# Mutational analysis of a minibinder against the sulfhydryl light chain

The target was the sulfhydryl light chain from Neoheterodontei.

Target sequence: MGAKVTKSPTKLDKKSVDKLRHLTQEELSEEEIQACFKTYQQSSSSGKSDLTRDEFKNVYRGIFRCDNGEFAEHIFRTFDLNNDGHVDFQEFLLGLCLAGSKDTETKITWAFKVYDIDGDGTISWAEMRNIIKSVCKIVSESVVDQIDHELTRNNQDFRPPALKRTNTVETYEQRDKVAEIADKIFLELDQNKDGFITLEEFRDGAMKIPQVVHLLECVCVADG

Starting binder sequence: MIDLDNIDLDNIDDESFDSFEQRREAFRELYRRYREGGEEARKALARLLRSPKFAREVQENPLKNPENREASLEYISFTIRDGVRELAQ

Co-folded model of the target and the binder:
Amino acid sequence: MGAKVTKSPTKLDKKSVDKLRHLTQEELSEEEIQACFKTYQQSSSSGKSDLTRDEFKNVYRGIFRCDNGEFAEHIFRTFDLNNDGHVDFQEFLLGLCLAGSKDTETKITWAFKVYDIDGDGTISWAEMRNIIKSVCKIVSESVVDQIDHELTRNNQDFRPPALKRTNTVETYEQRDKVAEIADKIFLELDQNKDGFITLEEFRDGAMKIPQVVHLLECVCVADG
Amino acid sequence: MIDLDNIDLDNIDDESFDSFEQRREAFRELYRRYREGGEEARKALARLLRSPKFAREVQENPLKNPENREASLEYISFTIRDGVRELAQ
């Protein structure tokens, strides 16, 4: 009898709840943690503790009203530290708390972690472009246009990068507005011009260009 | 100051309010009631956030006026908590 019910506690034990409440700085009640756990268990096809990539994306889309799994893919990659294709419950819960935090410093740290895709402690130029592109596919075009406009007003007249016609036949002659947004943000944040943004540079720069954090927040309220 | 007693909370939509300011005030009052345990307020908040006009306004207005940032963060916090609760059902 008992051997065939290998696991499936319907609730986290008290010690686990207490640990998670401490880790989330009591942002979540016991009831909320248990609801997250129930959702997590129901979403796992095997009843195991970890979510697969697709299971995570389905849960993420169900929590947020955005029906776009591309950003969820970036969130998944950020939490899948050992690249084994799974996200454990503690990391899932902490990620939700970071995304929903109302504390400015917490949001800045959260945003840095989202941009730092490979988790090496710096944001590369490619990482910035990847995240910005993913977000801009979710949020409304009017938000993208407004952010582009504000970035231009914050600095002197922005000149588009010189149009370079390579020796190849020009197939695309298109300023990628999304890439321009990413480049403007990166140039402002990379204060020592070494091509990498540290957490300190990011924190200092986010006070001047709040758009770098706000774009990520818009995903949470997008209605796509 | 918005008077929620004159609003049909069961049927909130884009036409229930005349402006973003009214929707923001309605959100803040419903959020206060929700935090005090109001299930009817929770359902009304969910309807308000599903309104396409309000969703767009929540994205745009913190960019225009930083004073709206706190309200935006409250919207996000509610969205996450409500989403988890809905999925657990």

All structures and binding effects described here were computed rather than measured.

1. The first variant combined A55K and E60R in helix 3 of the binder with V84A in helix 4. Ala55 had grazed target Val221 and Asp223, Glu60 had hydrogen-bonded to target Ser142, and Val84 had rested against target Ala35, Cys36 and Ile63. Predicted binding dropped sharply, and the starting design remained the parent. No reliable complex was obtained. Lost hydrophobic contact at position 84 was one plausible cause, although the three mutations were not separated.

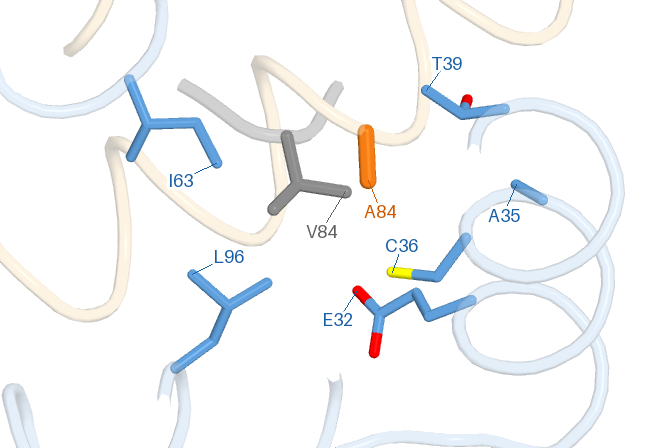
V84A is shown with the old side chain in gray, the new one in orange, and target residues including Ala35, Cys36 and Ile63 in blue. These views use one predicted model apiece and draw its polar contacts as dashes; the text follows the consensus of the predictions, so the two can differ.

2. L87Q replaced a helix 4 leucine that lay against target Thr39, Gly62 and Ile63. When introduced into the parent, it severely impaired predicted binding. The binder could no longer be placed with confidence. Because glutamine is close to leucine in size but ends in a polar amide, the result suggested that this patch required a nonpolar partner.

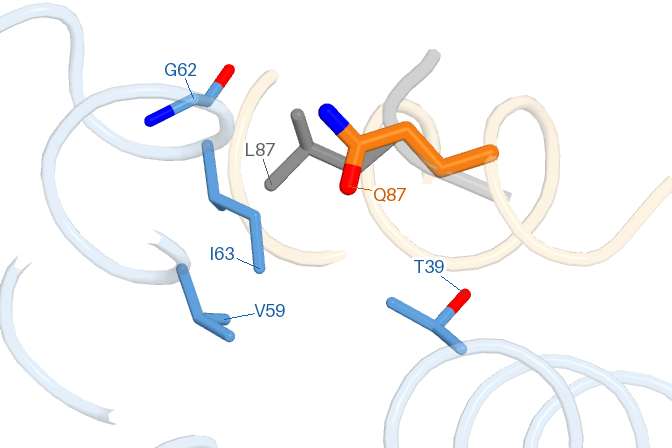
L87Q is shown beside target Thr39, Val59, Gly62 and Ile63.

3. R50I in helix 2 accompanied L73E and V84S in helix 4. Arg50 had made marginal contact with target Arg65 and Asp223, Leu73 had leaned on target Lys102, and Val84 had met target Ala35, Cys36 and Ile63. Computation placed the variant far below the parent. Its binding mode was unresolved, but exchanging two hydrophobic contact residues for polar ones may have undermined the binding face of helix 4.

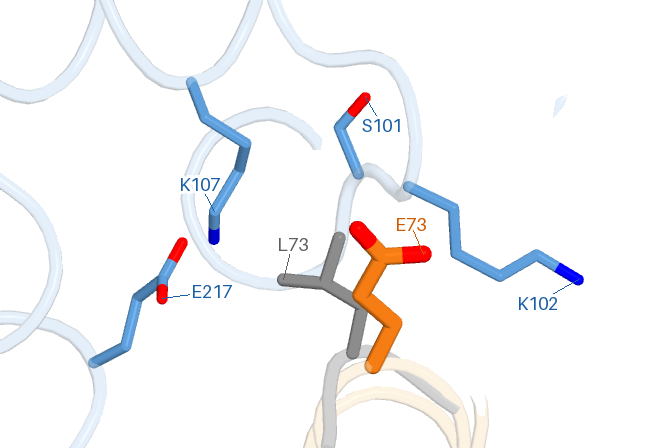
L73E is overlaid on the parent's pose, near target Ser101, Lys102, Lys107 and Glu217.

4. L63A shortened a helix 3 leucine that contacted target Gln146, Ile147 and His214. The variant was predicted to bind worse and was dropped. Ala63 made only a glancing contact with target Glu150, so a methyl group was probably too small to cover the surface that leucine had reached.

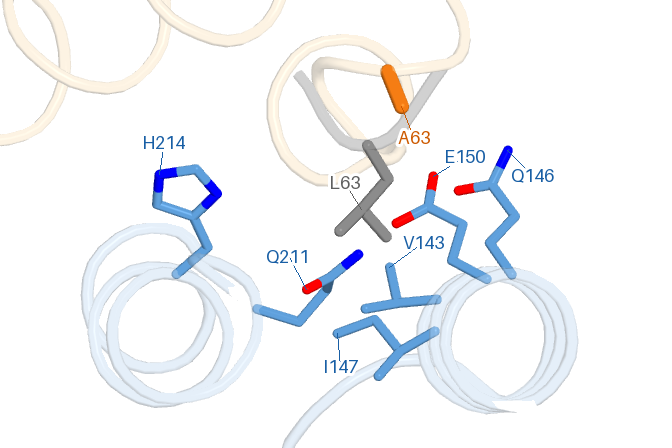
L63A is shown with target residues including Gln146, Ile147, Glu150 and His214.

5. Q59Y and K64D in helix 3 were combined with I80L in helix 4. Gln59 had contacted target Val143, Cys218 and Val221, with a backbone hydrogen bond to His214. Lys64 had touched target Gln146, and Ile80 had sat among target Phe64, Leu96 and Ala99. This binder was predicted to bind far more loosely, and no dependable pose emerged. A bulky ring at position 59 or altered branching at 80 might have spoiled the fit, although the charge reversal at 64 could also have contributed.

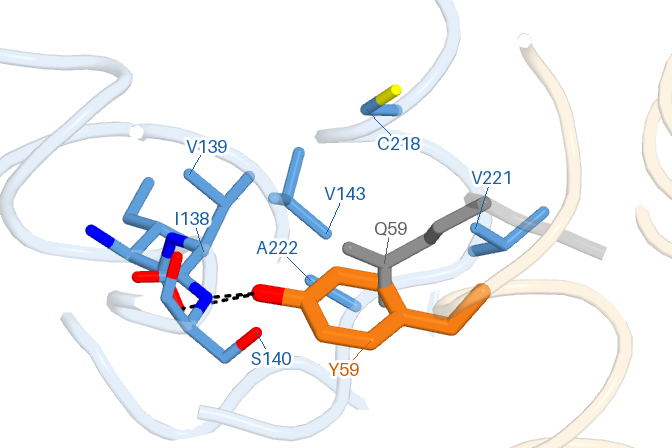
Q59Y is shown with target residues including Val143, Cys218 and Val221.

6. G83R added a long side chain to helix 4, where glycine had scarcely reached target Ile63. The prediction was for better binding, and the variant became the parent. Arg83 lay along target Ile63 and Arg65 and hydrogen-bonded to the backbone at Ile63 and Cys220. Binder Tyr34 and Arg35 also gained hydrogen bonds to target Glu32 and Glu27, respectively. Bridging two target segments, perhaps aided by greater helix stability, apparently outweighed repulsion from target Arg65.

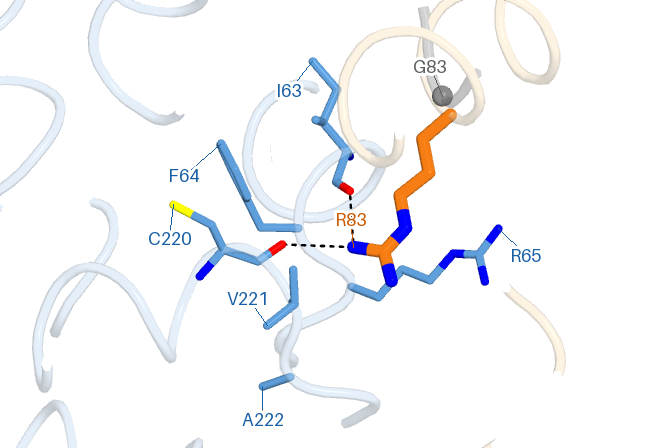
G83R is shown with target residues including Ile63, Arg65 and Cys220.

7. E39G altered a helix 2 glutamate that had no persistent contact with the target. Predicted binding fell. Gly39 was likewise out of contact, but binder Arg35 lost its salt bridge and hydrogen bond to target Glu27. The effect was presumably indirect, with a flexible glycine loosening the helical scaffold near Arg35.

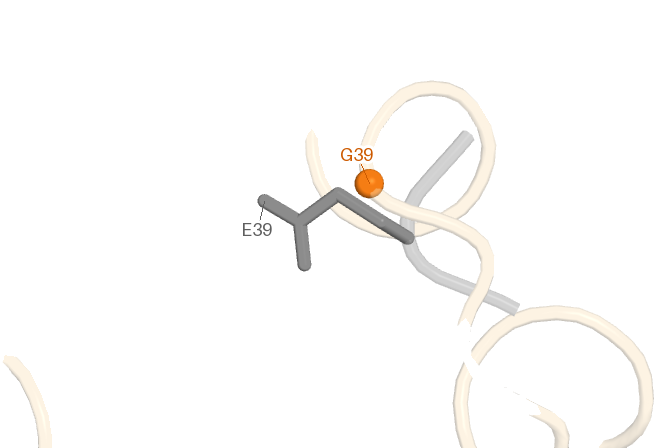
E39G is shown with the parent overlaid on the variant's pose and no target residue close enough to draw.

8. Q59E in helix 3 was joined by S72Y and V84I in helix 4. Gln59 had engaged target Val143, His214, Cys218 and Val221, Ser72 had brushed target His214, and Val84 had contacted target Ala35, Cys36, Thr39 and Ile63. Together, the mutations had essentially no effect on predicted binding and were not retained. Tyr72 spread over target His214, Cys218 and Val221, Glu59 kept only faint contacts, and Ile84 preserved valine's packing. A gain at position 72 may have offset a loss at 59.

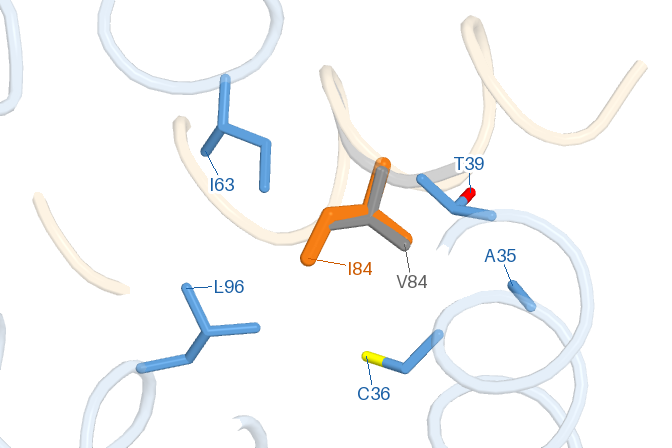
V84I is shown beside target Ala35, Cys36, Thr39, Ile63 and Leu96.

9. Q59E was next combined with P62A, also in helix 3, and I76V in helix 4. Gln59 had the contacts just described, Pro62 had rested on target His214, and Ile76 had met target Ala99, Gly100, Glu217 and Val221. Computation placed this variant above the parent, which it replaced. Glu59 hydrogen-bonded to the target backbone at Ser140 and contacted Val143, Val221 and Ala222. Ala62 only skimmed target Cys218, while Val76 exchanged target Glu217 for Cys220. The smaller side chains may have let the helices settle more favorably, but no single mutation could be credited.

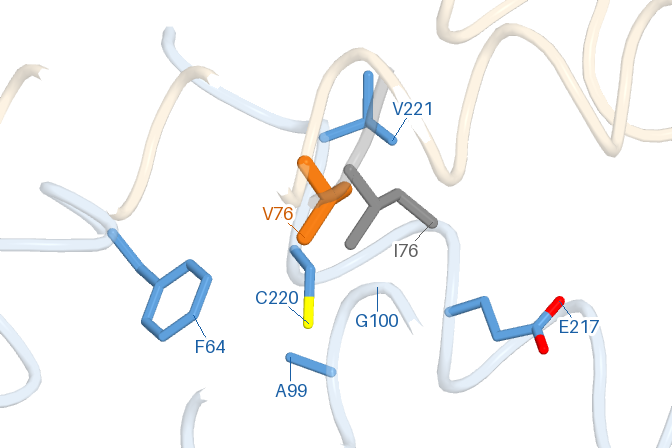
I76V is shown with target residues including Ala99, Gly100, Glu217, Cys220 and Val221.

10. A55V in helix 3 accompanied R81D and R83M in helix 4. Ala55 had grazed target Val221, and Arg81 had formed a salt bridge with target Glu32 and a hydrogen bond to the Glu27 backbone. Arg83 had engaged target Ile63, Arg65 and Asp223. The variant was predicted to bind far worse and was discarded, with no credible complex. Aspartate was probably repelled by the target's glutamates, and methionine could not have reproduced the polar bonds of Arg83.

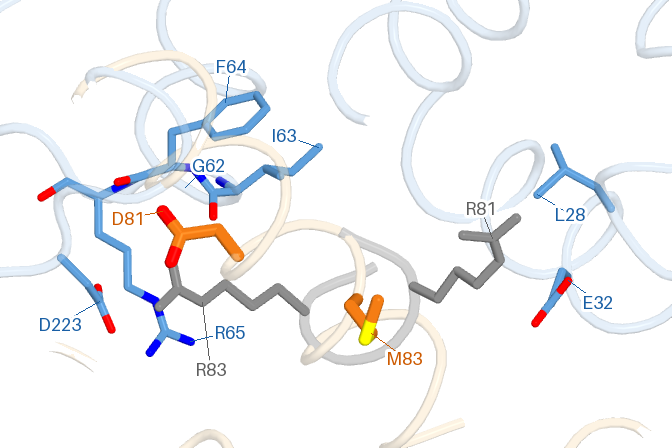
R83M and R81D are overlaid on the parent's pose, near target residues including Glu32, Ile63, Arg65 and Asp223.

11. A55K alone replaced the helix 3 alanine that had just reached target Val221. This binder was predicted to bind much like the parent, which was kept. Lys55 made fuller contact with target Val221, but binder Val58 lost its own, and the contacts of binder Glu59 rearranged. These changes appeared to cancel, which also made A55K an unlikely sole cause of the loss in variant 1.

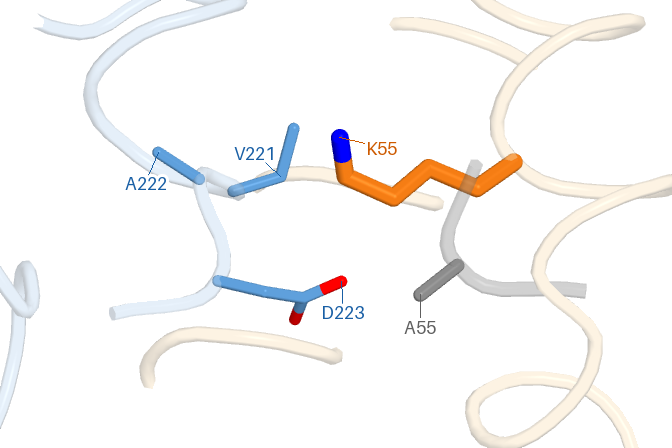
A55K is shown beside target Val221, Ala222 and Asp223.

12. E60Y replaced a helix 3 glutamate that lay against target Ser142 and made a backbone hydrogen bond to target Gln146. The prediction was for worse binding. Tyr60 retained only a slight contact with target Gln146, and binder Glu59 lost its hydrogen bond to target Ser140. The aromatic ring seemed poorly suited to this polar edge of the site.

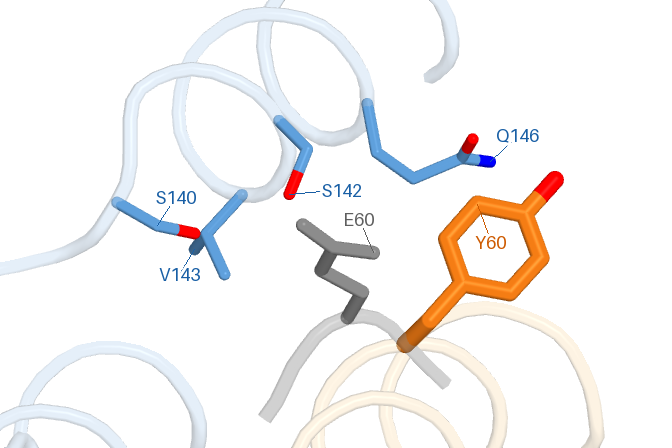
E60Y is shown beside target Ser140, Ser142, Val143 and Gln146.

13. R69T removed a helix 4 arginine that formed a salt bridge with target Glu217 and both contacted and hydrogen-bonded to target His214. Predicted binding declined. Thr69 hardly reached the histidine, and the salt bridge was gone. Both length and positive charge therefore seemed useful here, and new contacts by binder Thr79 and Arg81 did not compensate.

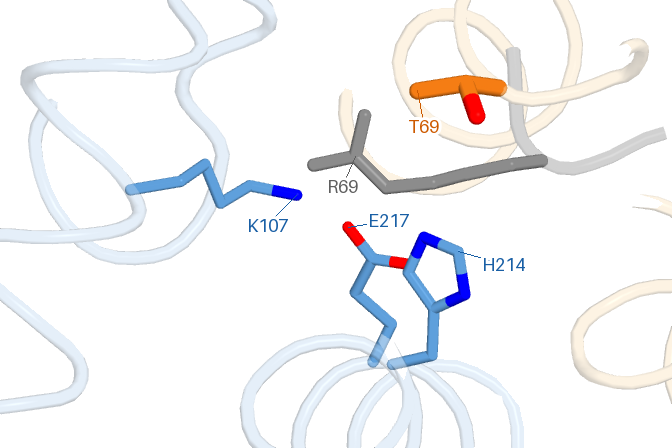
R69T is shown beside target Lys107, His214 and Glu217.

14. E59Y in helix 3 was combined with E74D and R83K in helix 4. Glu59 had contacted target Ser140, Val143, Val221 and Ala222, Glu74 had paired with target Lys102, and Arg83 had engaged target Ile63, Arg65 and Asp223. When introduced together, the mutations greatly impaired predicted binding. Asp74 and Lys83 preserved the salt bridges, and Tyr59 hydrogen-bonded to the target backbone at Cys218, Val221 and Ala222. However, the binder moved, and its Tyr34 and Arg35 lost hydrogen bonds. Accommodating tyrosine, also present in variant 5, may have displaced it, although this was not tested alone.

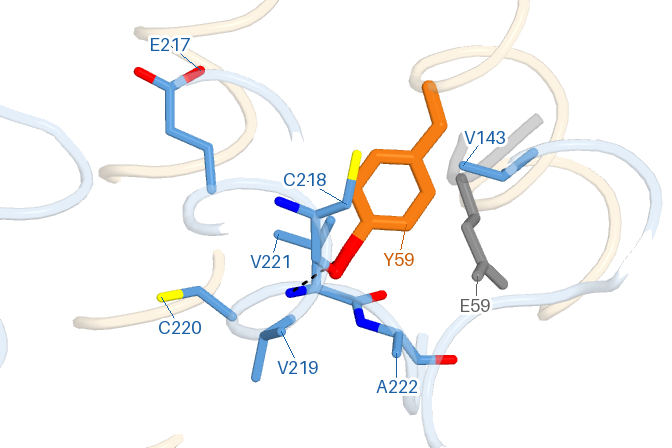
E59Y is shown with target residues including Val143, Cys218, Val221 and Ala222.

15. R24K, A55K and S72Y altered helices 1, 3 and 4, respectively. Arg24 had no lasting target contact, while Ala55 and Ser72 had each lightly touched target Val221. Computation placed the variant above the parent, and it was carried forward. Lys24 stayed out of contact, Lys55 met target Asp223 and hydrogen-bonded to the Val221 backbone, and Tyr72 lay against target His214. Since A55K alone had been neutral, the aromatic contact was a plausible contributor, perhaps together with Lys55, although a role for R24K was not excluded.

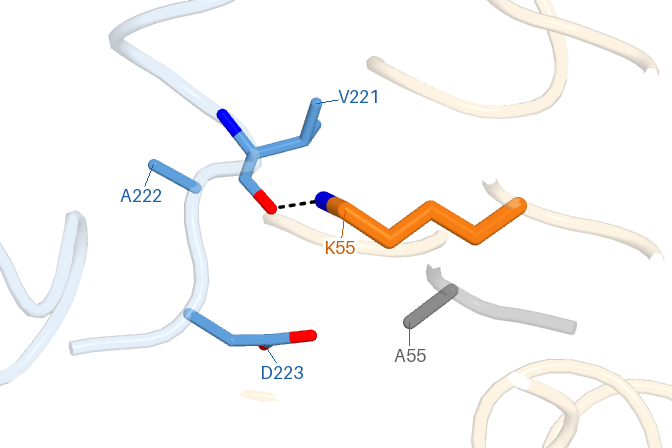
A55K is shown next to target Val221, Ala222 and Asp223.

16. L63Y in helix 3 accompanied R81M and V84I in helix 4. Leu63 had covered target Pro210, Gln211 and His214, Arg81 had engaged target Glu27, Leu28 and Glu32, and Val84 had met target Ala35, Cys36 and Ile63. The variant brought no clear predicted gain or loss and was not adopted. Tyr63 contacted target Pro210 and His214 and hydrogen-bonded to Glu150. Met81 lay against target Thr24, Glu27 and Leu28, and Ile84 moved to target Leu28 and Leu96. These contacts may have balanced the loss of the Arg81 salt bridge.

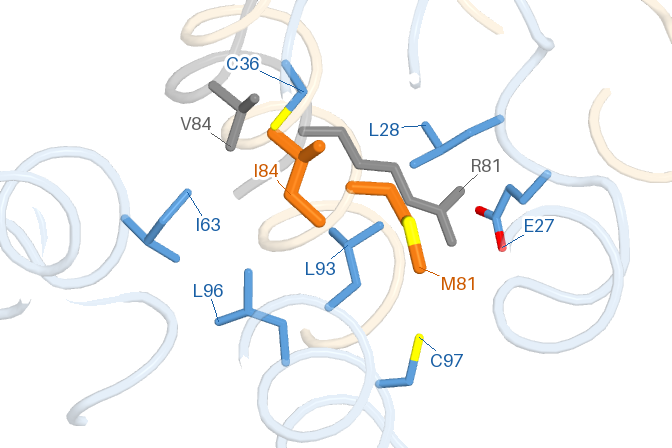
V84I and R81M are shown with target residues including Glu27, Leu28, Cys36, Ile63 and Leu96.

17. L63N in helix 3 was combined with E86L and L87I in helix 4. Leu63 had contacted target Pro210, Gln211 and His214, Glu86 had formed a salt bridge with target Arg65, and Leu87 had rested on target Thr39, Gly62 and Ile63. This binder was predicted to bind more loosely. Ile87 kept the same partners, but Asn63 made only tenuous contacts and Leu86 none that persisted. Reduced bulk at position 63, as in variant 4, and the missing salt bridge were the likelier causes.

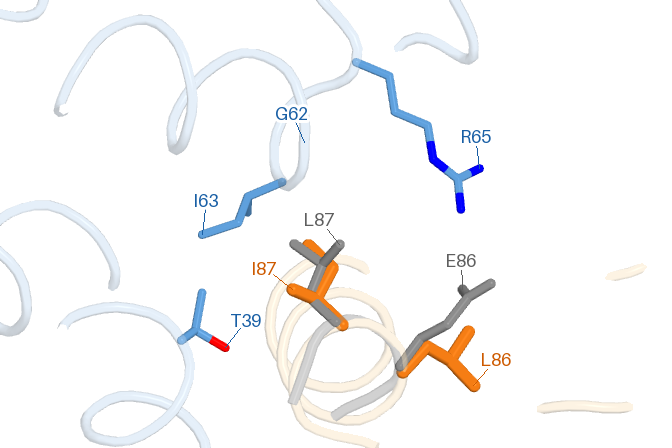
L87I and E86L are shown beside target Thr39, Gly62, Ile63 and Arg65.

The best design was variant 15, which carried R24K, A55K, Q59E, P62A, S72Y, I76V and G83R. Its interface was modelled with confidence, and it was predicted to bind far better than the starting design.

Final binder sequence: MIDLDNIDLDNIDDESFDSFEQRKEAFRELYRRYREGGEEARKALARLLRSPKFKREVEENALKNPENREAYLEYVSFTIRDRVRELAQ

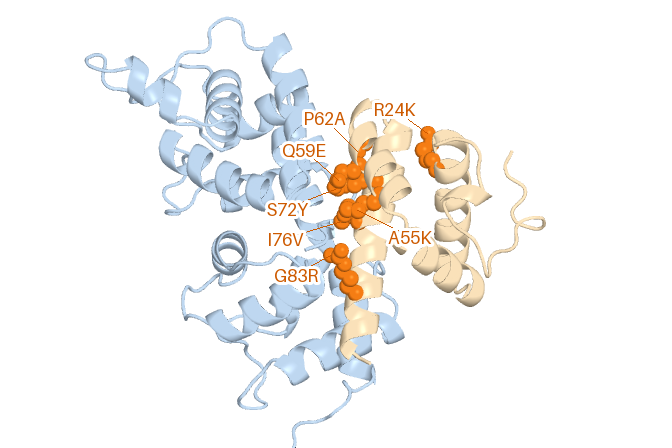
The whole final complex is shown with the target in pale blue, the binder in pale orange, and side chains that differ from the start as orange spheres.

Overall, the predictions favored a binder whose helix 4 presented a hydrophobic face: Val76 against target Ala99, Gly100 and Val221, Ile80 against target Phe64 and Leu96, and Val84 and Leu87 around target Ile63. Long charged side chains bordered this face. Single mutations supported Arg83, which bonded to the target backbone, and Arg69, which paired with target Glu217. Binder Glu74, Arg81 and Glu86 added salt bridges to target Lys102, Glu27 and Arg65, respectively. Isoleucine at 84 and methionine at 81 were tolerated in combinations. On helix 3, the predictions favored a large side chain such as leucine at 63 and glutamate over tyrosine at 60. Lys55, Glu59, Ala62, Tyr72 and Val76 of the binder were associated with gains only as parts of groups.

The predictions argued against glutamine at binder position 87, short side chains at 63 or 69, and glycine at 39, even though that position lay outside the interface. With less certainty, because other mutations accompanied them, they also disfavored alanine or serine at 84, tyrosine at 59, and an acidic residue at 81 facing the target's glutamates.